User: The target is a DUF1801 domain-containing protein from a Euryarchaeota archaeon.

Target sequence: MKNDKFVFLWSQIVELVKLECEGLNIIREQPGDLRIETLEGRPFVTIRIQRRHVGVYLLPLYYHQHLITKYIDELRKGKTTLYFTQNTNVDEVEIRNLIQNCRTMIGRY

Starting nanobody, numbered sequentially along its chain: QVQLQESGGGLVQAGGSLRLSCAASGSIDRLNTAGWYRQAPGKQREFVAISEPTFTLYAGSVKGRFTISRDNAKNTVYLQMNSLEPEDTAVYYCNVLVRGRIYWGQGTQVTVSA

In silico complex, binder last:
Amino acid sequence: MKNDKFVFLWSQIVELVKLECEGLNIIREQPGDLRIETLEGRPFVTIRIQRRHVGVYLLPLYYHQHLITKYIDELRKGKTTLYFTQNTNVDEVEIRNLIQNCRTMIGRY
Amino acid sequence: QVQLQESGGGLVQAGGSLRLSCAASGSIDRLNTAGWYRQAPGKQREFVAISEPTFTLYAGSVKGRFTISRDNAKNTVYLQMNSLEPEDTAVYYCNVLVRGRIYWGQGTQVTVSA
Repeated sequence: MKNDKFVFLWSQIVELVKLECEGLNIIREQPGDLRIETLEGRPFVTIRIQRRHVGVYLLPLYYHQHLITKYIDELRKGKTTLYFTQNTNVDEVEIRNLIQNCRTMIGRY
Repeated sequence: QVQLQESGGGLVQAGGSLRLSCAASGSIDRLNTAGWYRQAPGKQREFVAISEPTFTLYAGSVKGRFTISRDNAKNTVYLQMNSLEPEDTAVYYCNVLVRGRIYWGQGTQVTVSA
């Protein structure tokens, strides 16, 4: 884990994401590193503590950018990565909706 | 709404022990993630410990001296602090995650005298 000041923020985001990932395969869960795949073994979401942020990597977003709201776009650094810092307002509804919508794209990316 | 109440702080001599408690009340389905942070005067709030269903993690400065624990039946989180040093002097805050939202207590003062 690269920076333990983010551990609670990481845990908050992990909890929100896991609420929408029932039935998917958690292939890694360690402090500061959560990785979830589809049942077919394709990456779905990765949540990692980095030096200056918590990163959320969502492969479905590479193929389905229409899922991105204004809130999500402001967090985005590239096509598939959301950056969270200690100053980020963590919007529960936006995050859960994004994950739920990405889940409907399984099989289409 | 979730409310947190810390207790157990106080003045102790170096080498001593204290046990902090953090009671959570209100609309709580279950207490999955709970933690402790601290803030010394003039410093930023820093991580102390976190308890998750699958792991427990400590800041390097307290590892081996502090133990986080919890009683889920009472929705209460504890921090056992042993071998206290003057550098542990701070306001200690508990926090919890409930349905993805962070709740913080008001804090309890811990003062460790030489």

All structures and effects of sequence changes here are computed predictions, not measurements.

What does L97Y do to the binder?

Model: L97Y gives a large predicted loss of binding. Leu97, in CDR3, lies against Phe8, Ser11 and Gln12 on a target helix. With tyrosine there, the binder cannot be placed reliably, which suggests that the larger ring does not fit. The starting design remains the parent sequence.

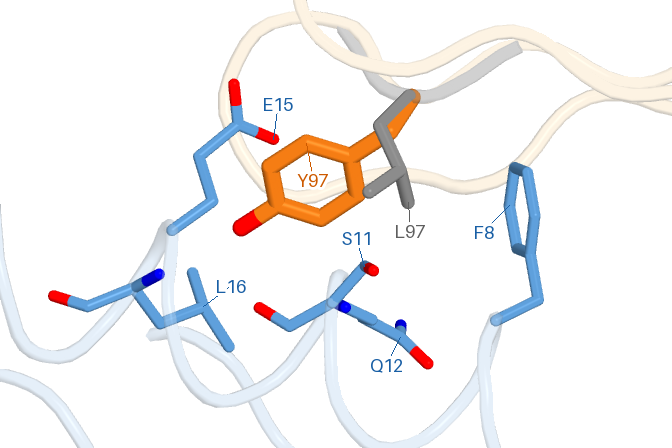
L97Y overlaid on the parent's pose, with the old side chain gray, the new one orange, and target Phe8, Ser11, Gln12, Glu15 and Leu16 blue. Only one of the repeated predictions is pictured each time, with dashes for its possible hydrogen bonds; the discussion ignores those that don't recur across predictions.

User: What about T54R, in CDR2?

Model: T54R is predicted to improve binding. Thr54 has no consistent contact with the target, whereas the longer, positive arginine rests against target Glu29 and forms a salt bridge with it. That pairing presumably outweighs the nearby like charge of target Lys18. This mutant becomes the parent sequence.

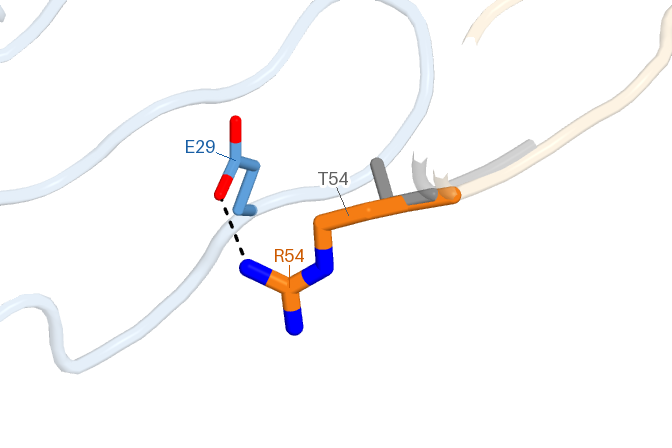
T54R beside target Glu29.

User: How does L57M compare with that new parent?

Model: Predicted affinity decreases with L57M. In CDR2, Leu57 touches target Met1, and methionine reaches both Met1 and Val7. The added contact does not explain the loss, though holding a more flexible side chain in place may carry a cost. Leu57 stays.

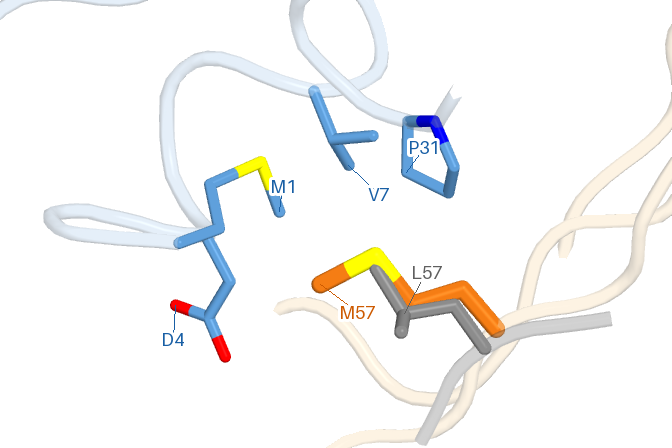
L57M among target Met1, Asp4, Val7 and Pro31.

User: And L31I together with E52L?

Model: The pair brings a predicted gain. Binder position 31, in CDR1, has no stable contact before or after. In CDR2, Glu52 gives up a hydrogen bond to target Ser11, and leucine settles against target Val7, Trp10 and Pro31, a nonpolar patch suited to it.

Binder Thr33 now hydrogen bonds to Ser11, and binder Asn32 meets target Glu15, while the binder's Tyr37, Phe47 and Arg54 lose some packing. The contacts point toward E52L, but neither change is tested alone. Both enter the parent sequence.

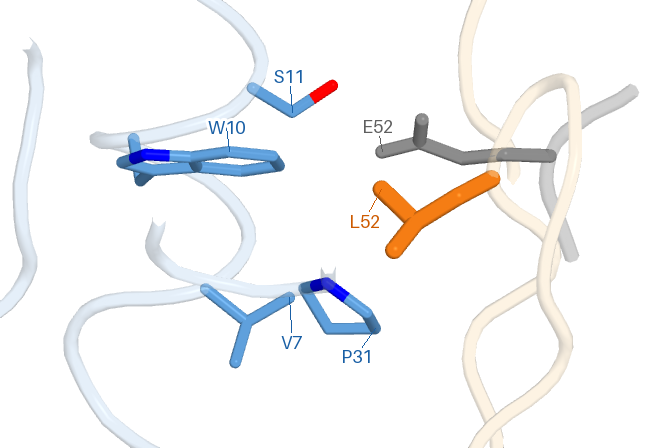
E52L with target Val7, Trp10, Ser11 and Pro31.

User: What happens with I50V?

Model: I50V is predicted to impair binding. Ile50 in CDR2 spans target Val7 and Phe8, while valine, one carbon smaller, reaches only Phe8. Binder Leu57 also loses touch with Val7, so the nonpolar packing there probably loosens. The parent keeps isoleucine.

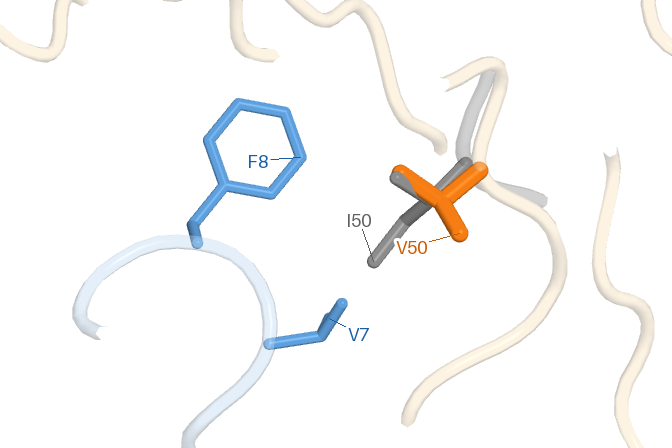
I50V next to target Val7 and Phe8.

User: How does F55S fare?

Model: Predicted affinity falls sharply with F55S. The ring of Phe55, in CDR2, lies along target Glu29, Gln30 and Pro31. A small polar serine is unlikely to cover that surface, and the mutant has no dependable bound arrangement.

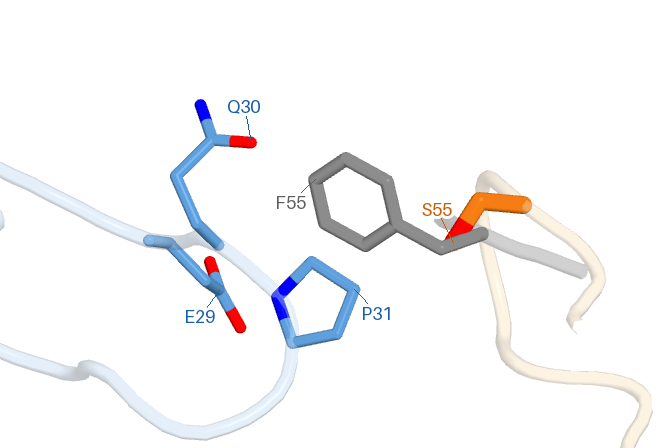
F55S overlaid on the parent's pose, with target Glu29, Gln30 and Pro31.

User: What is the effect of T33V, in CDR1?

Model: T33V causes a large predicted loss. Thr33 touches target Phe8 and Ser11 and hydrogen bonds to the serine. Valine has nearly the same shape but no hydroxyl, and with it the binder's placement becomes uncertain. The likely lesson is that this site needs the polar group as well as the shape.

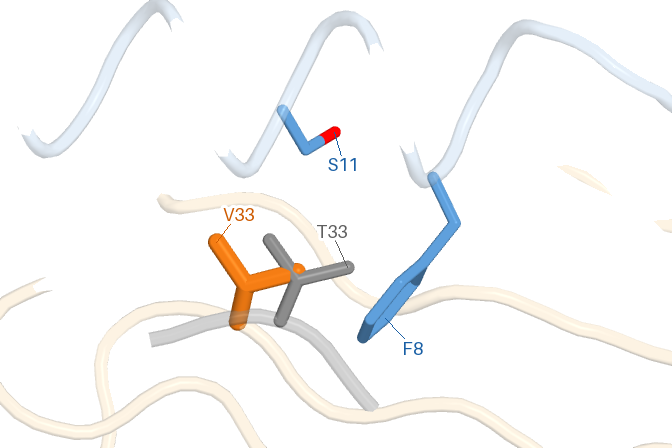
T33V near target Phe8 and Ser11.

User: And I102F, in CDR3?

Model: I102F is predicted to impair binding severely. Ile102 fits against target Phe8 and Gln12, which binder Leu97 also contacts. No convincing complex emerges with phenylalanine, perhaps because its rigid ring crowds that shared surface.

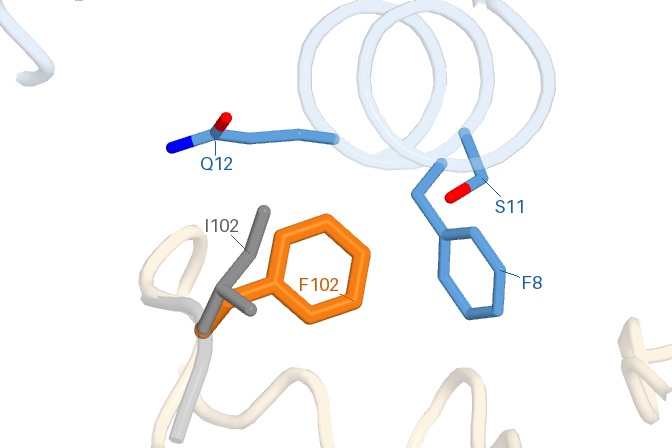
I102F with target Phe8, Ser11 and Gln12.

User: What does F55V do?

Model: F55V greatly decreases predicted affinity. Valine keeps the contact with target Pro31 but not those that phenylalanine makes with Glu29 and Gln30. Being nonpolar is apparently not enough at this position.

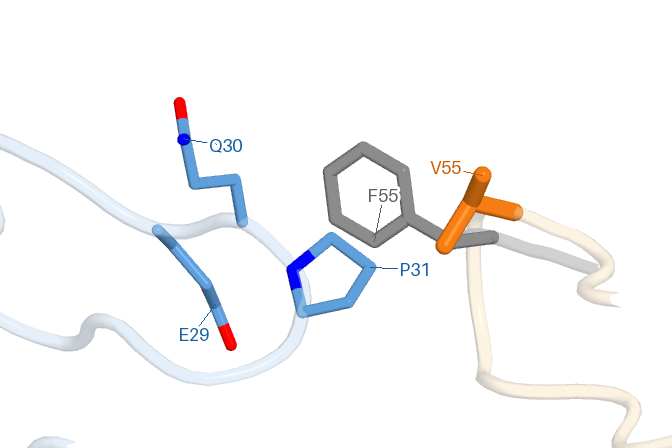
F55V beside target Glu29, Gln30 and Pro31.

User: What about F55I?

Model: F55I also gives a large predicted loss. Of the ring's three target partners, isoleucine retains only Pro31. Binder Arg99 gains a backbone hydrogen bond to target Glu15, but binder Phe47 and Leu57 part from target Asp4 and Pro31, respectively. A branched side chain seems a poor substitute for a flat ring, and the parent sequence is unchanged.

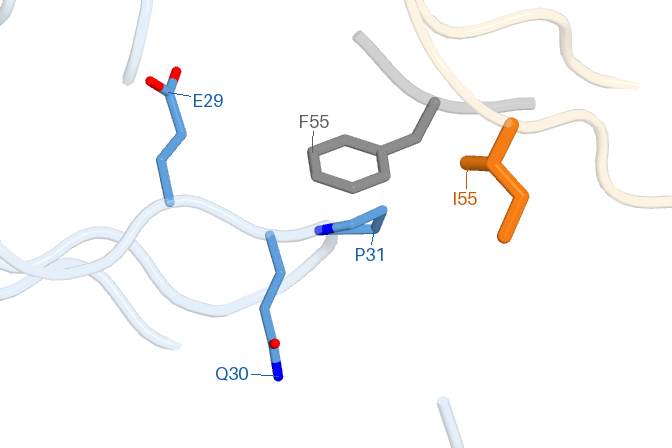
F55I with target Glu29, Gln30 and Pro31.

User: How does N32G, in CDR1, turn out?

Model: N32G produces a large predicted gain. Asn32 hydrogen bonds to target Ser11 and leans on Glu15, whereas glycine only grazes Glu15. Its neighbor Thr33, however, gains a backbone hydrogen bond to that glutamate.

Other binder contacts shift too: Leu52 trades target Pro31 for Ser11, Phe55 trades target Glu29 for Met1, and Phe47 leaves target Asp4. Glycine's small size and backbone freedom may let the loop sit better against the helix. This mutant is the new parent sequence.

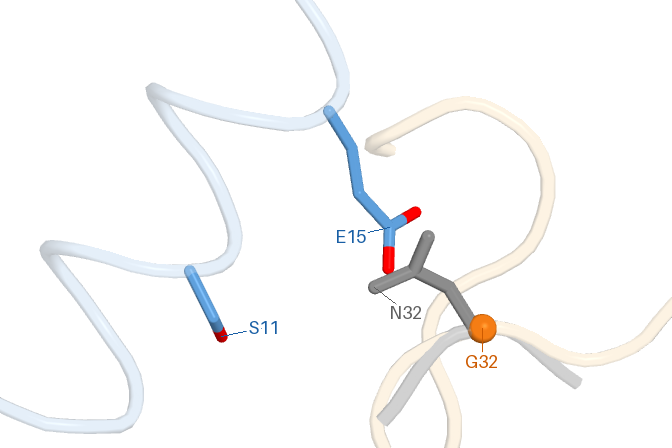
N32G near target Ser11 and Glu15.

User: What comes of combining L57Y and L97I?

Model: Together they are predicted to impair binding strongly. Leu57 contacts target Asp4 and Val7, and tyrosine moves to Met1 and Val7. Ile97 keeps the leucine's target partners, Phe8, Gln12 and Glu15. Elsewhere, binder Leu52, Phe55 and Arg99 lose target Ser11, Met1 and Leu19, respectively. The loss cannot be assigned to either change, and neither is kept.

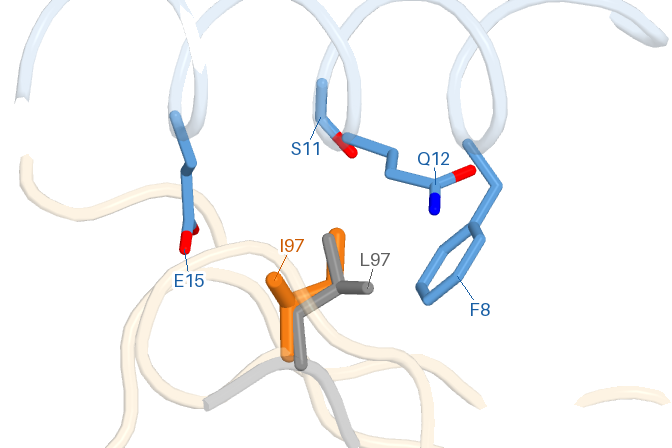
L97I among target Phe8, Ser11, Gln12 and Glu15.

User: And F55T on this parent?

Model: Predicted affinity drops steeply with F55T. Phe55 now bridges target Met1 and Pro31, and threonine reaches only the proline. Binder Leu52 slips from target Trp10 and Ser11 to Pro31, and binder Leu57 loses target Asp4. The ring may therefore help position the rest of CDR2.

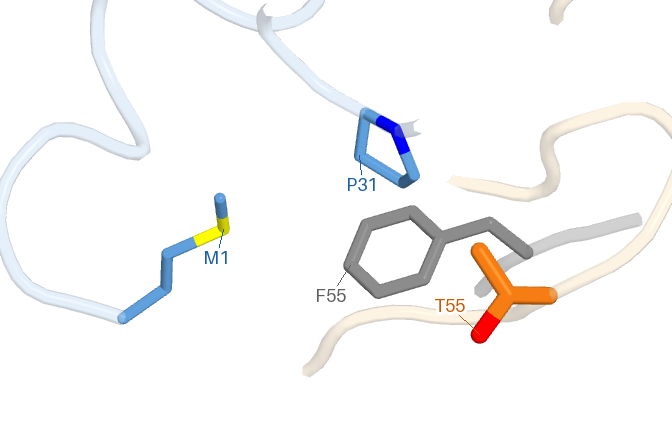
F55T beside target Met1 and Pro31.

User: What do F55S and G100A do together?

Model: The result is a large predicted loss. Ser55 loses target Met1 and scarcely reaches Pro31. In CDR3, Gly100 makes backbone hydrogen bonds to target Gln12 and Glu15, while alanine keeps only the first and touches target Leu16. F55S alone is very damaging in the earlier parent, so it plausibly contributes, but this mutant does not separate the two effects.

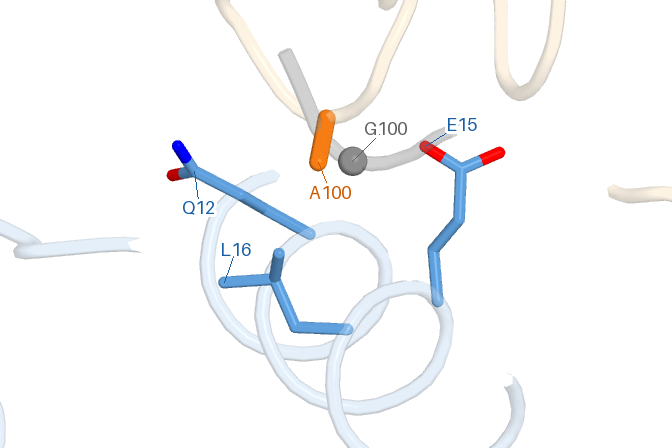
G100A in the double mutant, with target Gln12, Glu15 and Leu16.

User: What about G100D?

Model: G100D is predicted to impair binding greatly. Aspartate keeps the backbone bond to target Gln12, loses the one to Glu15, and brings its negative charge up against target Glu92. Binder Arg30 gains a salt bridge with Glu15, but binder Thr33 loses its backbone bond to that residue. Charge repulsion and the lost hydrogen bonds probably both count.

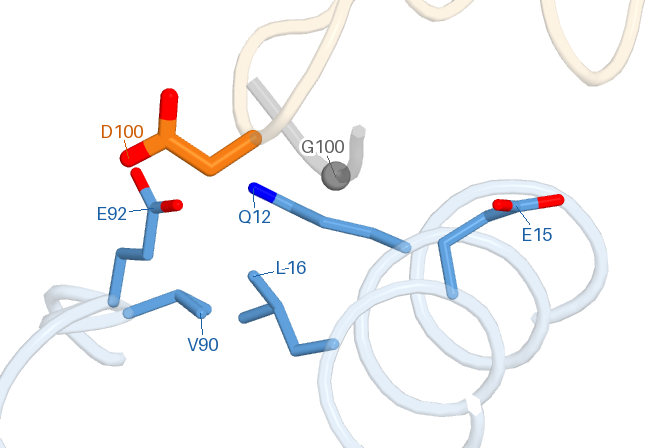
G100D among target Gln12, Glu15, Leu16, Val90 and Glu92.

User: And G100A by itself?

Model: G100A decreases predicted affinity, though less than G100D does. Alanine again touches target Leu16 and lacks the backbone bond to Glu15. Among other shifts, binder Leu52 loses target Trp10 and Ser11. Since even a methyl group disturbs the bonding, this loop seems to fit best with glycine, which stays.

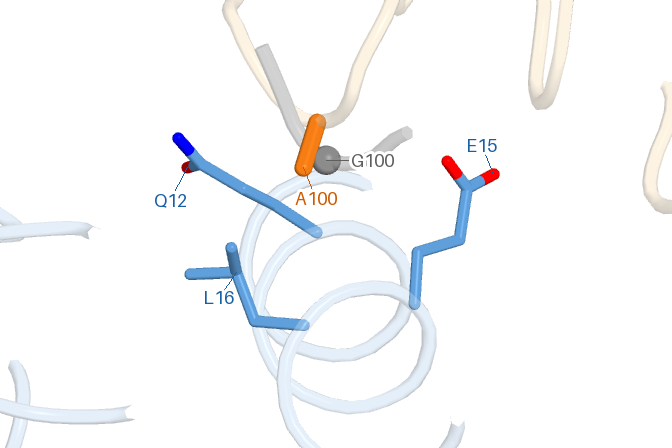
G100A alone, with target Gln12, Glu15 and Leu16.

User: How does G32F with N95E compare?

Model: This mutant shows a predicted loss. Where Gly32 hardly meets the target, phenylalanine lies against target Val14 and Glu15. In CDR3, Glu95 touches target Phe8 just as Asn95 does. The three contacts gained with N32G disappear, including the backbone bond from binder Thr33 to target Glu15. That fits a preference for glycine at binder position 32, although the new charge at 95 could also matter. Neither change is retained.

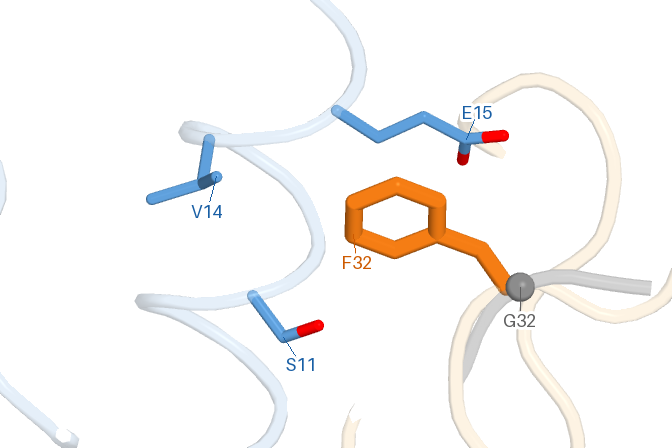
G32F near target Ser11, Val14 and Glu15.

User: What happens with F55R?

Model: F55R leads to a large decrease in predicted affinity. Despite its length, arginine holds only target Pro31 and loses Met1. Binder Leu52 and Leu57 shift as they do with F55T, suggesting that a flexible, charged chain cannot stand in for the ring.

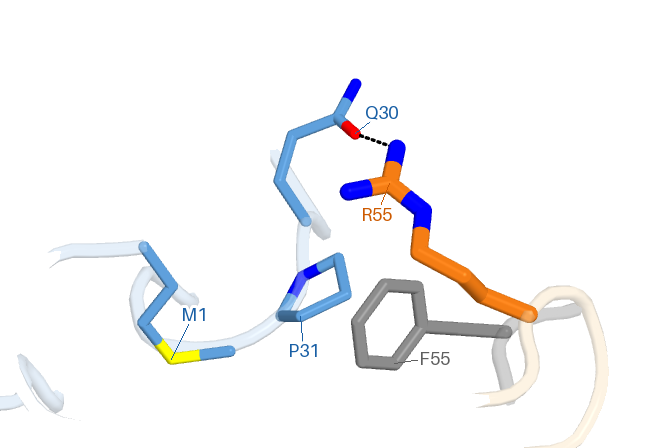
F55R with target Met1, Gln30 and Pro31.

User: And F55Y?

Model: F55Y leaves predicted affinity essentially unchanged. Tyrosine contacts target Met1 and Pro31 just as phenylalanine does. This supports the idea that the aromatic ring is what matters, with the hydroxyl adding no evident benefit. The parent keeps Phe55.

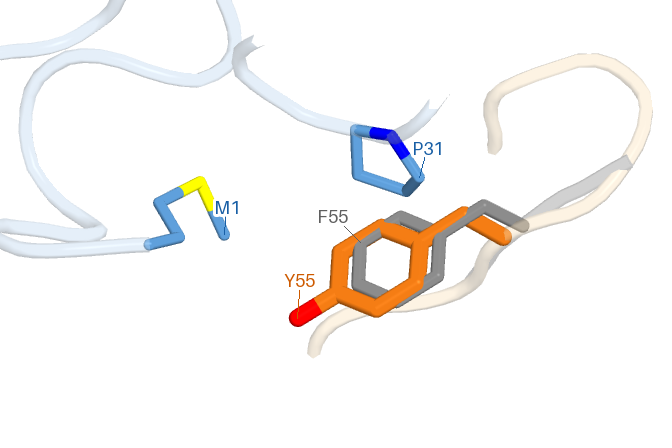
F55Y beside target Met1 and Pro31.

User: Which design comes out best overall?

Model: The best carries L31I, N32G, E52L and T54R. It has a confidently modelled interface and a large predicted gain over the start.

Final sequence: QVQLQESGGGLVQAGGSLRLSCAASGSIDRIGTAGWYRQAPGKQREFVAISLPRFTLYAGSVKGRFTISRDNAKNTVYLQMNSLEPEDTAVYYCNVLVRGRIYWGQGTQVTVSA

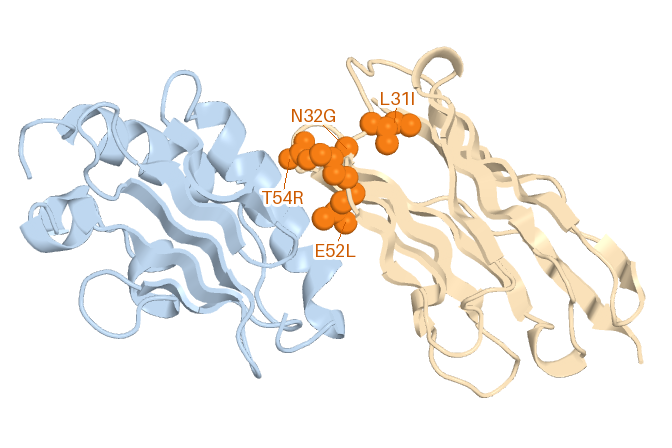
The whole final complex, with the target pale blue, the binder pale orange and the side chains that differ from the start as orange spheres.

User: What does this target want from a binder?

Model: The predictions favor a close fit along the target helix from Val7 to Glu15. Binder Leu97 and Ile102 cover target Phe8 and Gln12 with aliphatic side chains, and binder Thr33 offers a hydroxyl to target Ser11. Glycines at binder positions 32 and 100 appear to allow backbone hydrogen bonds to target Glu15.

In CDR2, they favor Ile50, Leu52 and Leu57 around target Val7, although Leu52 is only tested alongside L31I. They also favor phenylalanine or tyrosine at 55, against target Met1 and Pro31, and arginine at 54 to pair with target Glu29.

They argue against aromatic rings at binder positions 97 and 102, a nonaromatic residue at 55, valine at 33 or 50, and methionine at 57. They also disfavor adding a side chain at 100, especially an acidic one beside target Glu92.